Reshaping a nanobody against an archaeal tRNA-binding domain-containing protein

A glutamate stood at the heart of the binding site, projecting from a helix that also carried a nonpolar strip of isoleucine and alanine. It belonged to the target, a tRNA-binding domain-containing protein from Archaea, and the binder facing it was a nanobody of 115 residues. All structures and binding effects described here were predicted by computation, and none was measured.

Target sequence: MVRVLDTAKDARLLVLEDALKRLNEMVGNRKLKLHVDYSKLGTTLQQAGSLIYEVKYSYVPAPKVAELEATQKIVESVADFRSILEEAIKIAGYKPATMNETLSLADVFYAFRITESLIQKLREFDDEPAHAVDIIAVEVSQVQAVPDSKNLFECRCTDGSRIWKIVTNIHGIEAGSKLACAVLPPVDMMGVVSEAMFLGGDSLPDDTALGLLKSPPSSVLDQARAQVLQIIKRMT

Starting nanobody: EVQLVESGGGLVQAGESLRLSCAASGSDKPPVVMGWYRQPPGKQREGVAAIYKSGSTVYAESVKGRFAISKANAKNTVYLQMNSLRPEDTAVYYCKVSITGKEYWGQGTQVTVSS

Here is the predicted structure of the unmutated complex.
């Protein structure tokens, strides 16, 4: 069953637009101290930027949005951007030297993740705002207090394929527990870059598969929705 | 399917030069970036040099001034000119290309630099 979608208000597309802005700001302000062809990076993103409006104002069902040539070209352009950037990082041995660079690099990879998952989200999920970002199950491997904070804890977590750094004000999180989190724009929390947000302090069942959480509990969805709506609100 | 054919490796004495080449075939789209990596004996693979579709280049600090990367666009071929070779350049050298976010690797070619 296919119905017309208000693509101008679809959270998946609005979050994509925000992600593209983040990439453009990195290039335009040269936020990474990395020798790379910024003109080529900018040209690559300019094509994607002009296509986003064709997608937002398409007013077709989500599976058809995923099939649009414009949608495919946006995803391809960001993939090319990623290849250019990652090769420069690897060859030059780039490591961020400042908190601003660390945050900018994390922000760029967040934007890659949003863009790379878009077509799947259009095909496999609905227009519930929580579905605009990845909700993942992680296992906590380490918890430590953030220096000079009474209420913040840095958690080292795995989703089965990479290590996540998550700063939280939730007390009582223990190593070995599984929790749901939303992958959101990274933030500097008292000198630590947090890459995601726990969606409550309740442990997931021990047998939960790590990674993308296909059927999150309704309380997890409610919290993710609130965060996605904040991203959208800040775009206005 | 994408295929990479590397050539030009060998045994040389310190101070001498070698030129590696890698031809990419089997893609209807040009590579976004082409490059060279190397794996020294007992060490992890490390980046050496890359050249972008635009012609811009990037080099590892250890090879700047000694190595030059270039390409022949009509042939989808990338070259690595290695001058003033040192024993520490001894490694298996791998060609890598990126096409539409996918990475493709060559089989590797041995470069050995004796003192």
């Amino acid at each position: 069953m296919v119905r017309v979608l208000d693509t101008a208000k679809d959270a998946r597309l609005l979050v994509l637009e925000d992600a593209l802005k983040r990439l453009n700001e990195m290039v335009g302000n040269r936020k990474l101290k990395l020798h790379v062809d910024y003109s080529k990076l900018g040209t690559t993103l300019q094509q994607a930027g002009s296509l986003i409006y064709e997608v937002k104002y398409s007013y077709v069902p989500a599976p058809k949005v995923a099939e649009l040539e414009a949608t495919q070209k946006i995803v391809e352009s960001v993939a090319d951007f990623r290849s250019i950037l990652e090769e420069a990082i690897k060859i030059a041995g780039y490591k961020p030297a400042t908190m601003n660079e660390t945050l900018s690099l994390a922000d760029v990879f967040y934007a890659f993740r949003i863009t790379e998952s878009l077509i799947q989200k259009l095909r496999e999920f609905d227009d519930e705002p929580a579905h605009a970002v990845d909700i993942i199950a992680v296992e906590v491997s380490q918890v430590q207090a953030v220096p000079d904070s009474k209420n913040l804890f840095e958690c080292r977590c795995t989703d089965g394929s990479r290590i996540w750094k998550i700063v939280t004000n939730i007390h009582g999180i223990e190593a070995g527990s599984k929790l749901a989190c939303a992958v959101l724009p990274p933030v500097d929390m008292m000198g630590v870059v947090s890459e995601a947000m726990f969606l409550g302090g309740d442990s997931l069942p021990d047998d939960t598969a790590l990674g993308l959480l296909k059927s999150p509990p309704s309380s997890v969805l409610d919290q993710a929705r609130a965060q996605v709506l904040q991203i959208i609100k800040r775009m206005t | 399917e994408v295929q990479l054919v590397e050539s030009g490796g060998g045994l040389v004495q310190a101070g001498e030069s070698l030129r590696l080449s890698c031809a990419a075939s089997g893609s209807d789209k040009p590579p976004v970036v082409m490059g060279w990596y190397r794996q020294p004996p007992g060490k992890q693979r490390e980046g050496v040099a890359a050249i972008y579709k635009s012609g811009s280049t990037v080099y590892a600090e250890s090879v700047k001034g000694r190595f030059a990367i270039s390409k022949a666009n009509a042939k989808n071929t990338v070259y690595l000119q290695m001058n003033s070779l040192r024993p520490e350049d001894t490694a298996v050298y791998y060609c890598k290309v990126s096409i539409t976010g996918k990475e493709y690797w060559g089989q590797g070619t041995q470069v050995t630099v004796s003192s």

Residues were numbered sequentially along each chain, not by an antibody convention. The glutamate, target E87, formed a hydrogen bond with binder Y37 in the framework and a salt bridge with binder K96. The nonpolar strip comprised target I84, A88 and I91, and the binder's loops, CDR1, CDR2 and CDR3, all reached the site. Each mutant was compared with the parent sequence, meaning the best design up to that point.

1. S56H, in CDR2, was strongly disfavored by the calculation. Binder S56 had formed a hydrogen bond with target D37, and with histidine in its place the nanobody could not be positioned reliably. The ring may have been too bulky for a spot that accommodated a small hydroxyl, although there were no dependable new contacts to confirm this.

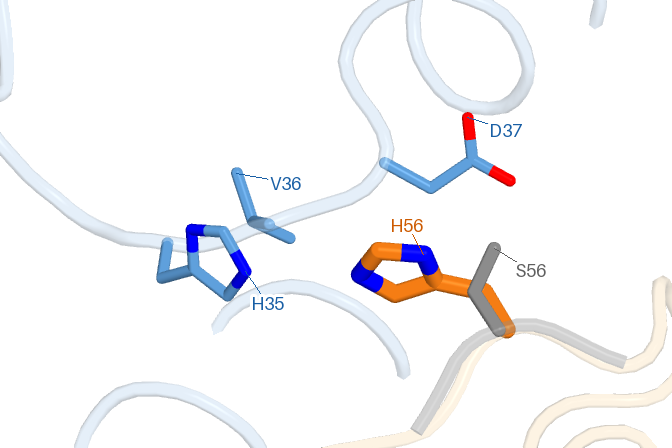
S56H with target H35, V36 and D37, showing the old side chain in gray, the new one in orange and target residues in blue, as in all the close-ups. Dashes in these pictures mark polar contacts in a single prediction; the discussion ignores those that don't recur across predictions.

2. K29R, in CDR1, left predicted binding about the same and was not kept. Binder K29 had made a salt bridge with target E76, whereas arginine found no lasting partner despite its equal charge. This suggested that the bridge contributed little, as is common when water competes for charged groups.

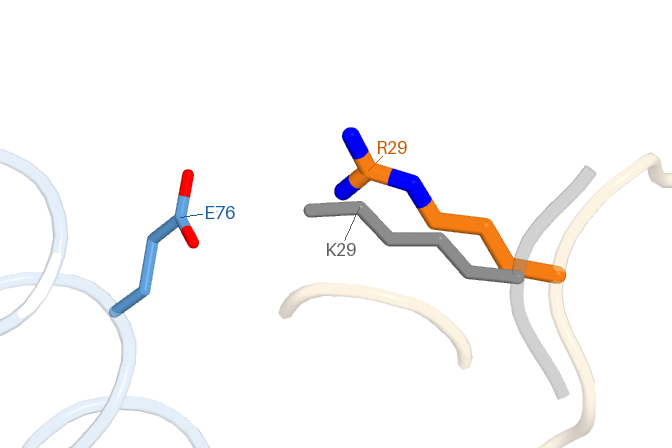
K29R shown with target E76.

3. The CDR3 mutant T100V was predicted to bind much more weakly. Binder T100 had rested against target E76, and the mutant gave no trustworthy arrangement of the complex. Valine has nearly the shape of threonine, with a methyl replacing the hydroxyl, and the original contact did not explain so large an effect.

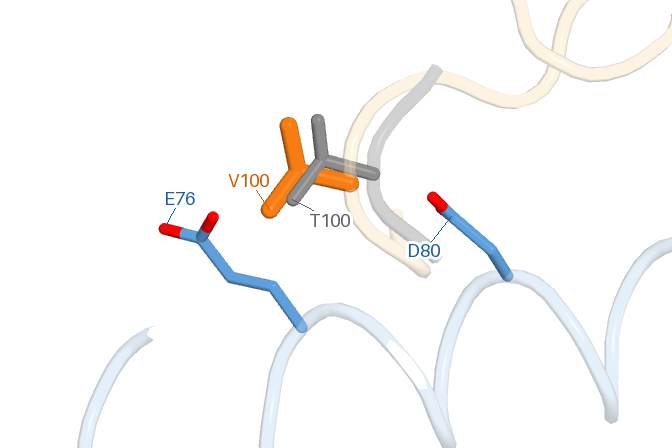
T100V shown with target E76 and D80.

4. The calculation strongly favored S54P, in CDR2, and this mutant became the parent sequence. Binder S54 had been hydrogen-bonded to target D37, while proline made no persistent contact, so direct contacts did not account for the gain. Because its ring restricts the backbone, proline may have held the loop in a shape better suited to the site.

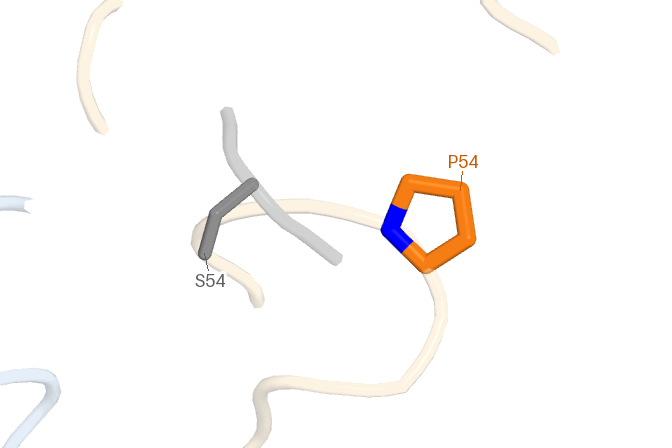
S54P, with the earlier binder laid onto the new pose and no target residue near enough to be drawn.

5. With V32E, in CDR1, the nanobody was predicted to bind far more weakly. Binder V32 had lain against target D80 and I84, and no reliable binding geometry emerged for the mutant. Glutamate probably suited neither neighbor, bringing a negative charge close to an aspartate and a water-loving group against an isoleucine.

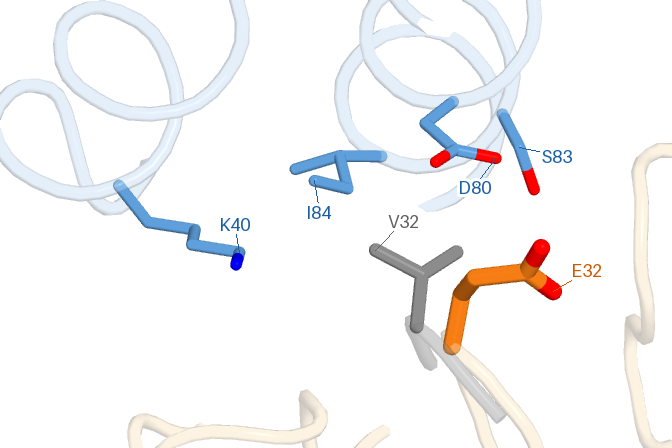
V32E shown with target K40, D80, S83 and I84.

6. Y52P, in CDR2, was disfavored by the calculation. Binder Y52 had leaned on target I84, hydrogen-bonded to the backbone of target I84 and A88, and bonded through its own backbone to target K40. Proline kept only the packing against I84. Binder V58 gained contact with target A88, but binder S56 lost its hydrogen bond to target D37. Proline likely could not fill the space the aromatic ring had occupied.

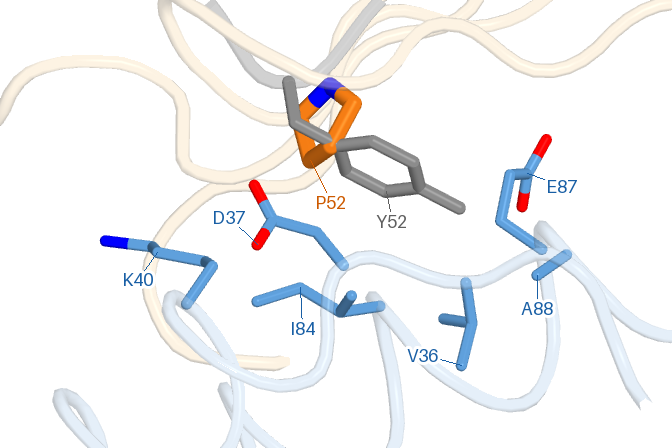
Y52P shown with target V36, D37, K40, I84, E87 and A88.

7. The CDR1 mutant V33Y was predicted to bind more weakly. Like valine, tyrosine touched target S83 and E87, and it added a hydrogen bond to E87. Meanwhile, binder Y52 lost its hydrogen bond to the backbone of target I84. The larger side chain may have displaced its neighbors, costing more than the new bond supplied.

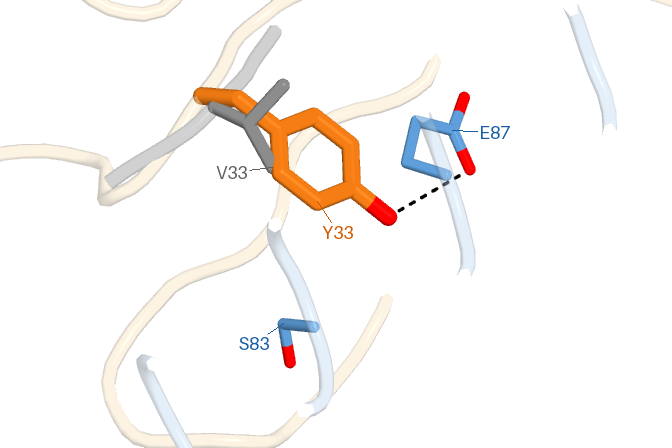
V33Y shown with target S83 and E87.

8. The calculation disfavored V58F, in CDR2. Binder V58 had touched target I91, and phenylalanine extended that contact to target V36 and A88. The wider contact did not explain the loss, but a rigid, flat ring may have fitted this part of the nonpolar surface only with strain.

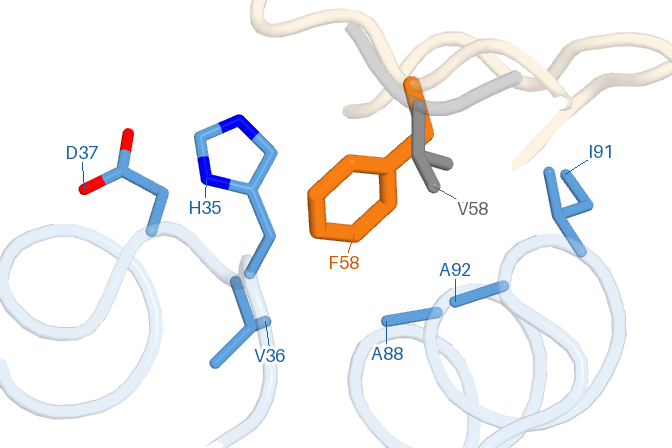
V58F shown with target H35, V36, D37, A88, I91 and A92.

9. V32A, in CDR1, gave a nanobody predicted to bind more weakly. Valine had spanned target D80 and I84, while alanine reached only D80. Taken with V32E, this suggested that the position needed a nonpolar side chain long enough to cover I84.

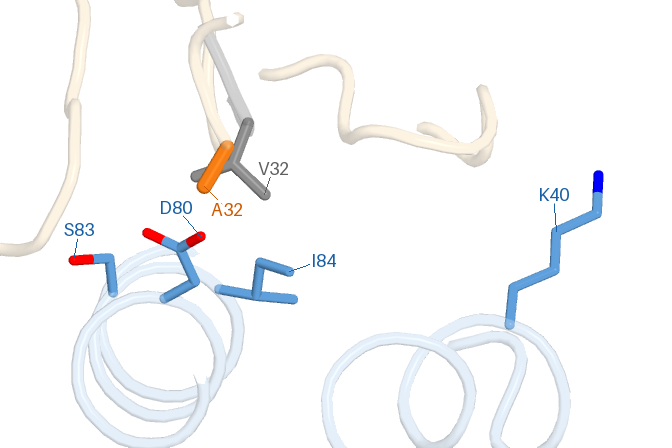
V32A shown with target K40, D80, S83 and I84.

10. The V58I mutant was predicted to bind more tightly, and the substitution joined S54P in the parent sequence. Isoleucine preserved valine's contact with target I91 and also reached target A88, while binder Y52 settled against target K40. Since phenylalanine had reached A88 too, the advantage probably lay in shape: a modest aliphatic extension could fill the gap without the bulk of a ring.

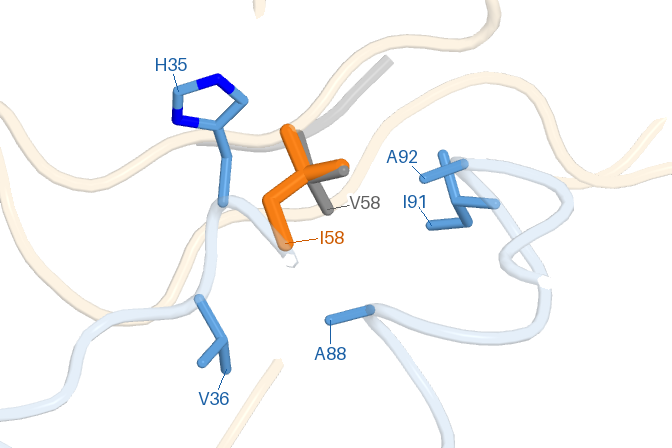
V58I shown with target H35, V36, A88, I91 and A92.

11. G101F, in CDR3, was roughly neutral in the calculation and was not carried forward. Glycine had only grazed target A79, D80 and S83, whereas phenylalanine lay against target V75, E76 and A79. Binder T100 gained packing and a hydrogen bond with target D80, but binder E103 lost its salt bridge to target K90. These changes may have offset each other, or each may have mattered little.

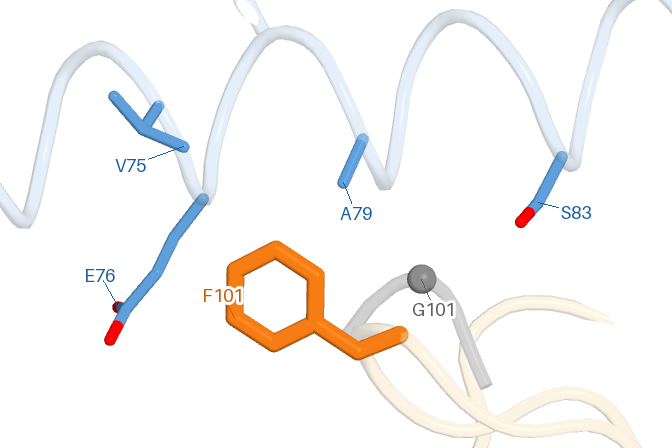
G101F shown with target V75, E76, A79 and S83.

12. Predicted binding was essentially unchanged by T100L, so the parent sequence stayed as it was. Leucine retained the contact with target E76 and added a backbone hydrogen bond to target D80, while binder K29 lost its salt bridge to E76. The threonine hydroxyl thus seemed dispensable here. Its removal was therefore an unconvincing explanation for T100V, although that mutant had come from an earlier parent sequence.

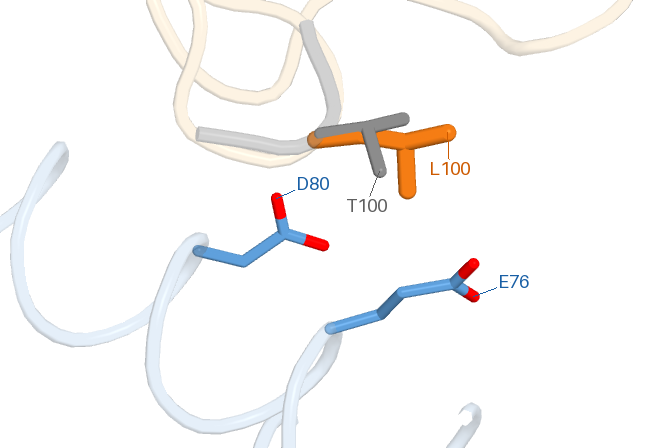
T100L shown with target E76 and D80.

13. E103D, in CDR3, made no clear difference to predicted binding and was not retained. Binder E103 had formed a salt bridge with target K90, and the shorter aspartate made no consistent contact. As with K29R, an ion pair disappeared at little apparent cost, suggesting that the interface depended mainly on other interactions.

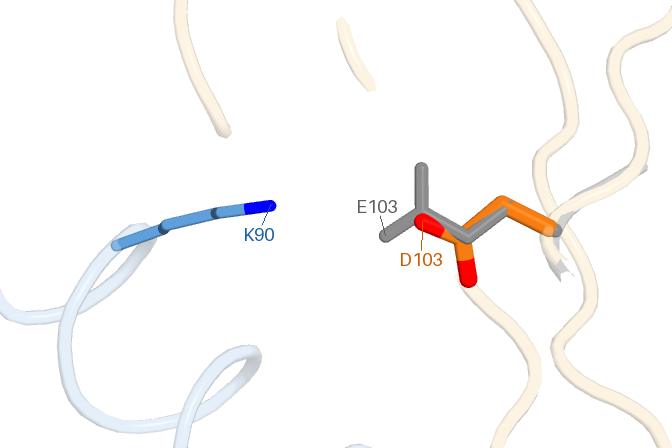
E103D shown with target K90.

14. Y52E was heavily disfavored by the calculation. Tyrosine had rested on target K40 and I84 and hydrogen-bonded to the backbone of target I84 and A88. Glutamate preserved only the packing against I84 and placed its negative charge near target D37. Repulsion, added to the loss of the ring, plausibly made the penalty so large.

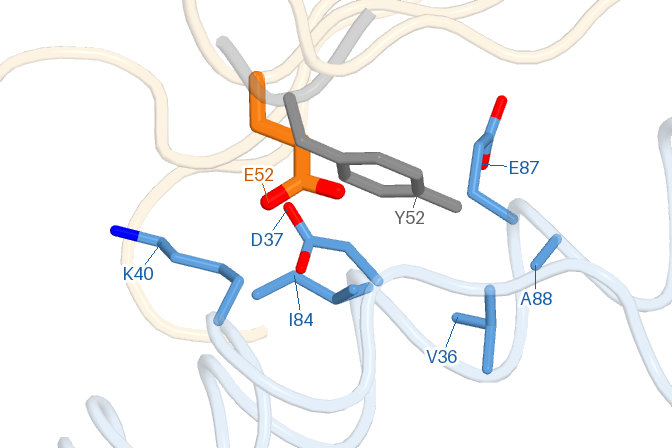
Y52E shown with target V36, D37, K40, I84, E87 and A88.

15. With S56R, the nanobody was predicted to bind more weakly. Arginine stayed against target D37 and replaced serine's hydrogen bond with a salt bridge. However, binder K53 lost its own salt bridge to D37, and binder Y52 lost its packing against target K40. Together with S56H, this suggested that a large side chain here disturbed the loop even when its charge complemented the target.

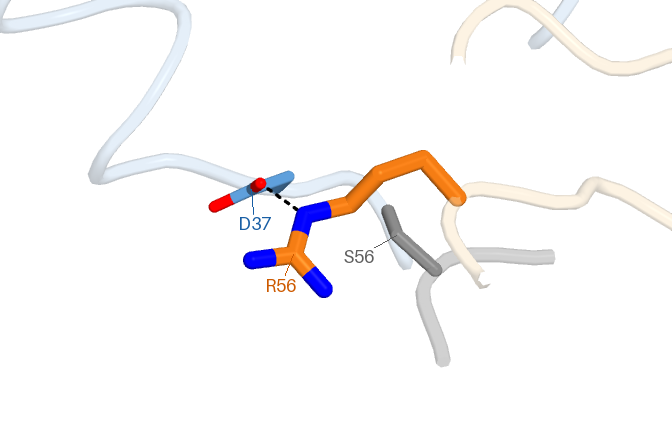
S56R shown with target D37.

16. The calculation strongly disfavored A50T, in CDR2. Binder A50 had made only glancing contact with target E87 and I91, and the mutant could not be placed on the target with any certainty. Alanine may have mattered for the room it left, since a branched threonine could crowd E87 and the binder residues gathered around it.

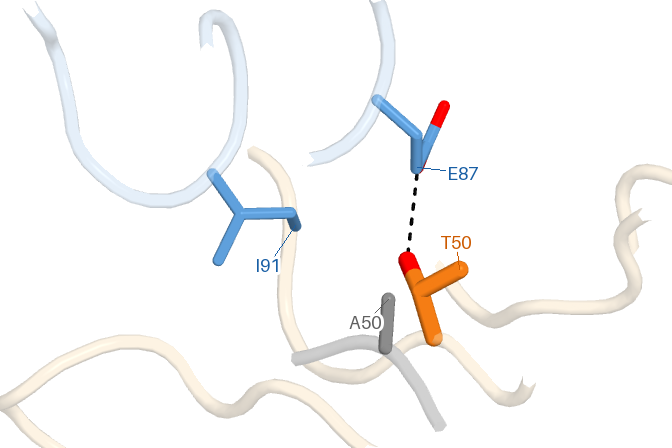
A50T shown with target E87 and I91.

17. The Y52F mutant was predicted to bind more tightly and became the parent sequence. Phenylalanine gave up tyrosine's hydrogen bonds to the target backbone and its contact with target K40, lying instead across target I84, E87 and A88. New packing appeared between binder V33 and target I84, binder Y37 and target K90, and binder P54 and target K40. Target D37 lost its salt bridge with binder K53 and its hydrogen bond with binder S56, and binder T100 left target E76. Removing the hydroxyl while keeping the ring probably allowed a closer fit that outweighed these losses.

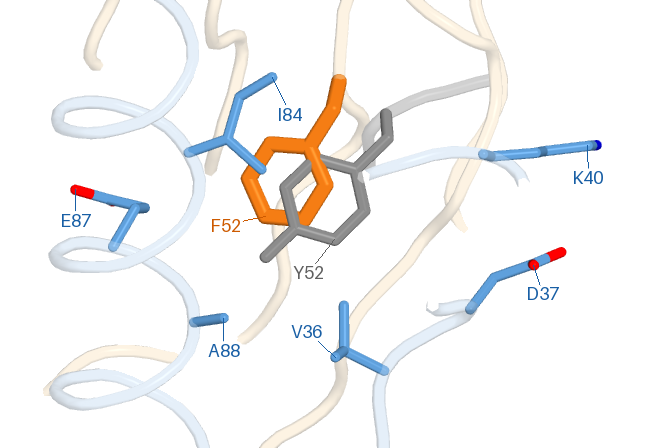
Y52F shown with target V36, D37, K40, I84, E87 and A88.

The best design overall was Y52F+S54P+V58I. It was predicted to bind far more tightly than the starting nanobody, and its interface was modelled with confidence.

Final nanobody: EVQLVESGGGLVQAGESLRLSCAASGSDKPPVVMGWYRQPPGKQREGVAAIFKPGSTIYAESVKGRFAISKANAKNTVYLQMNSLRPEDTAVYYCKVSITGKEYWGQGTQVTVSS

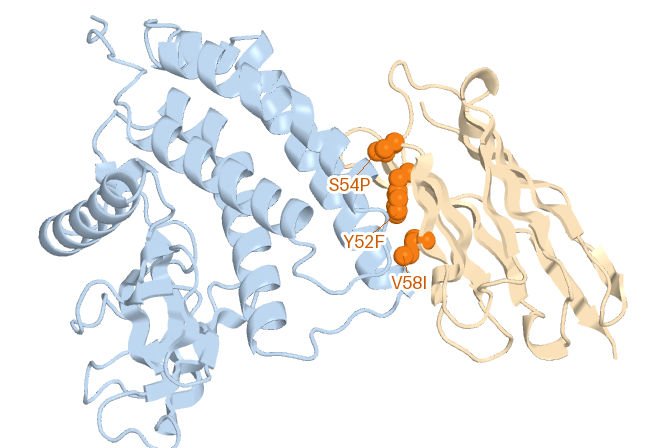
The whole final complex, with the target in pale blue, the binder in pale orange and the side chains of Y52F+S54P+V58I as orange spheres.

The predictions favored a binder that covered the target's nonpolar strip with closely fitting side chains. That meant an aromatic ring at binder position 52, preferably phenylalanine, and a medium aliphatic residue at 58, where isoleucine finally touched target A88, I91 and A92. Valine was preferred to the alternatives tried at binder positions 32 and 33, as were small residues at 50 and 56. Proline at binder position 54 gave the largest predicted gain and ended up against target K40, T44 and I84. Binder Y37 and K96 supplied a hydrogen bond and a positive charge to target E87 in both the starting and final designs, although neither was tested by substitution.

The predictions disfavored negative charge at binder positions 32 and 52, near target D80 and D37, along with alanine at 32 and proline at 52. They also went against added bulk at 33, 50 and 56, an aromatic ring at 58 and, for unclear reasons, valine at 100. The salt bridges from binder K29 and E103 appeared dispensable. On this surface, a good nonpolar fit seemed to count for more than an added hydrogen bond or ion pair.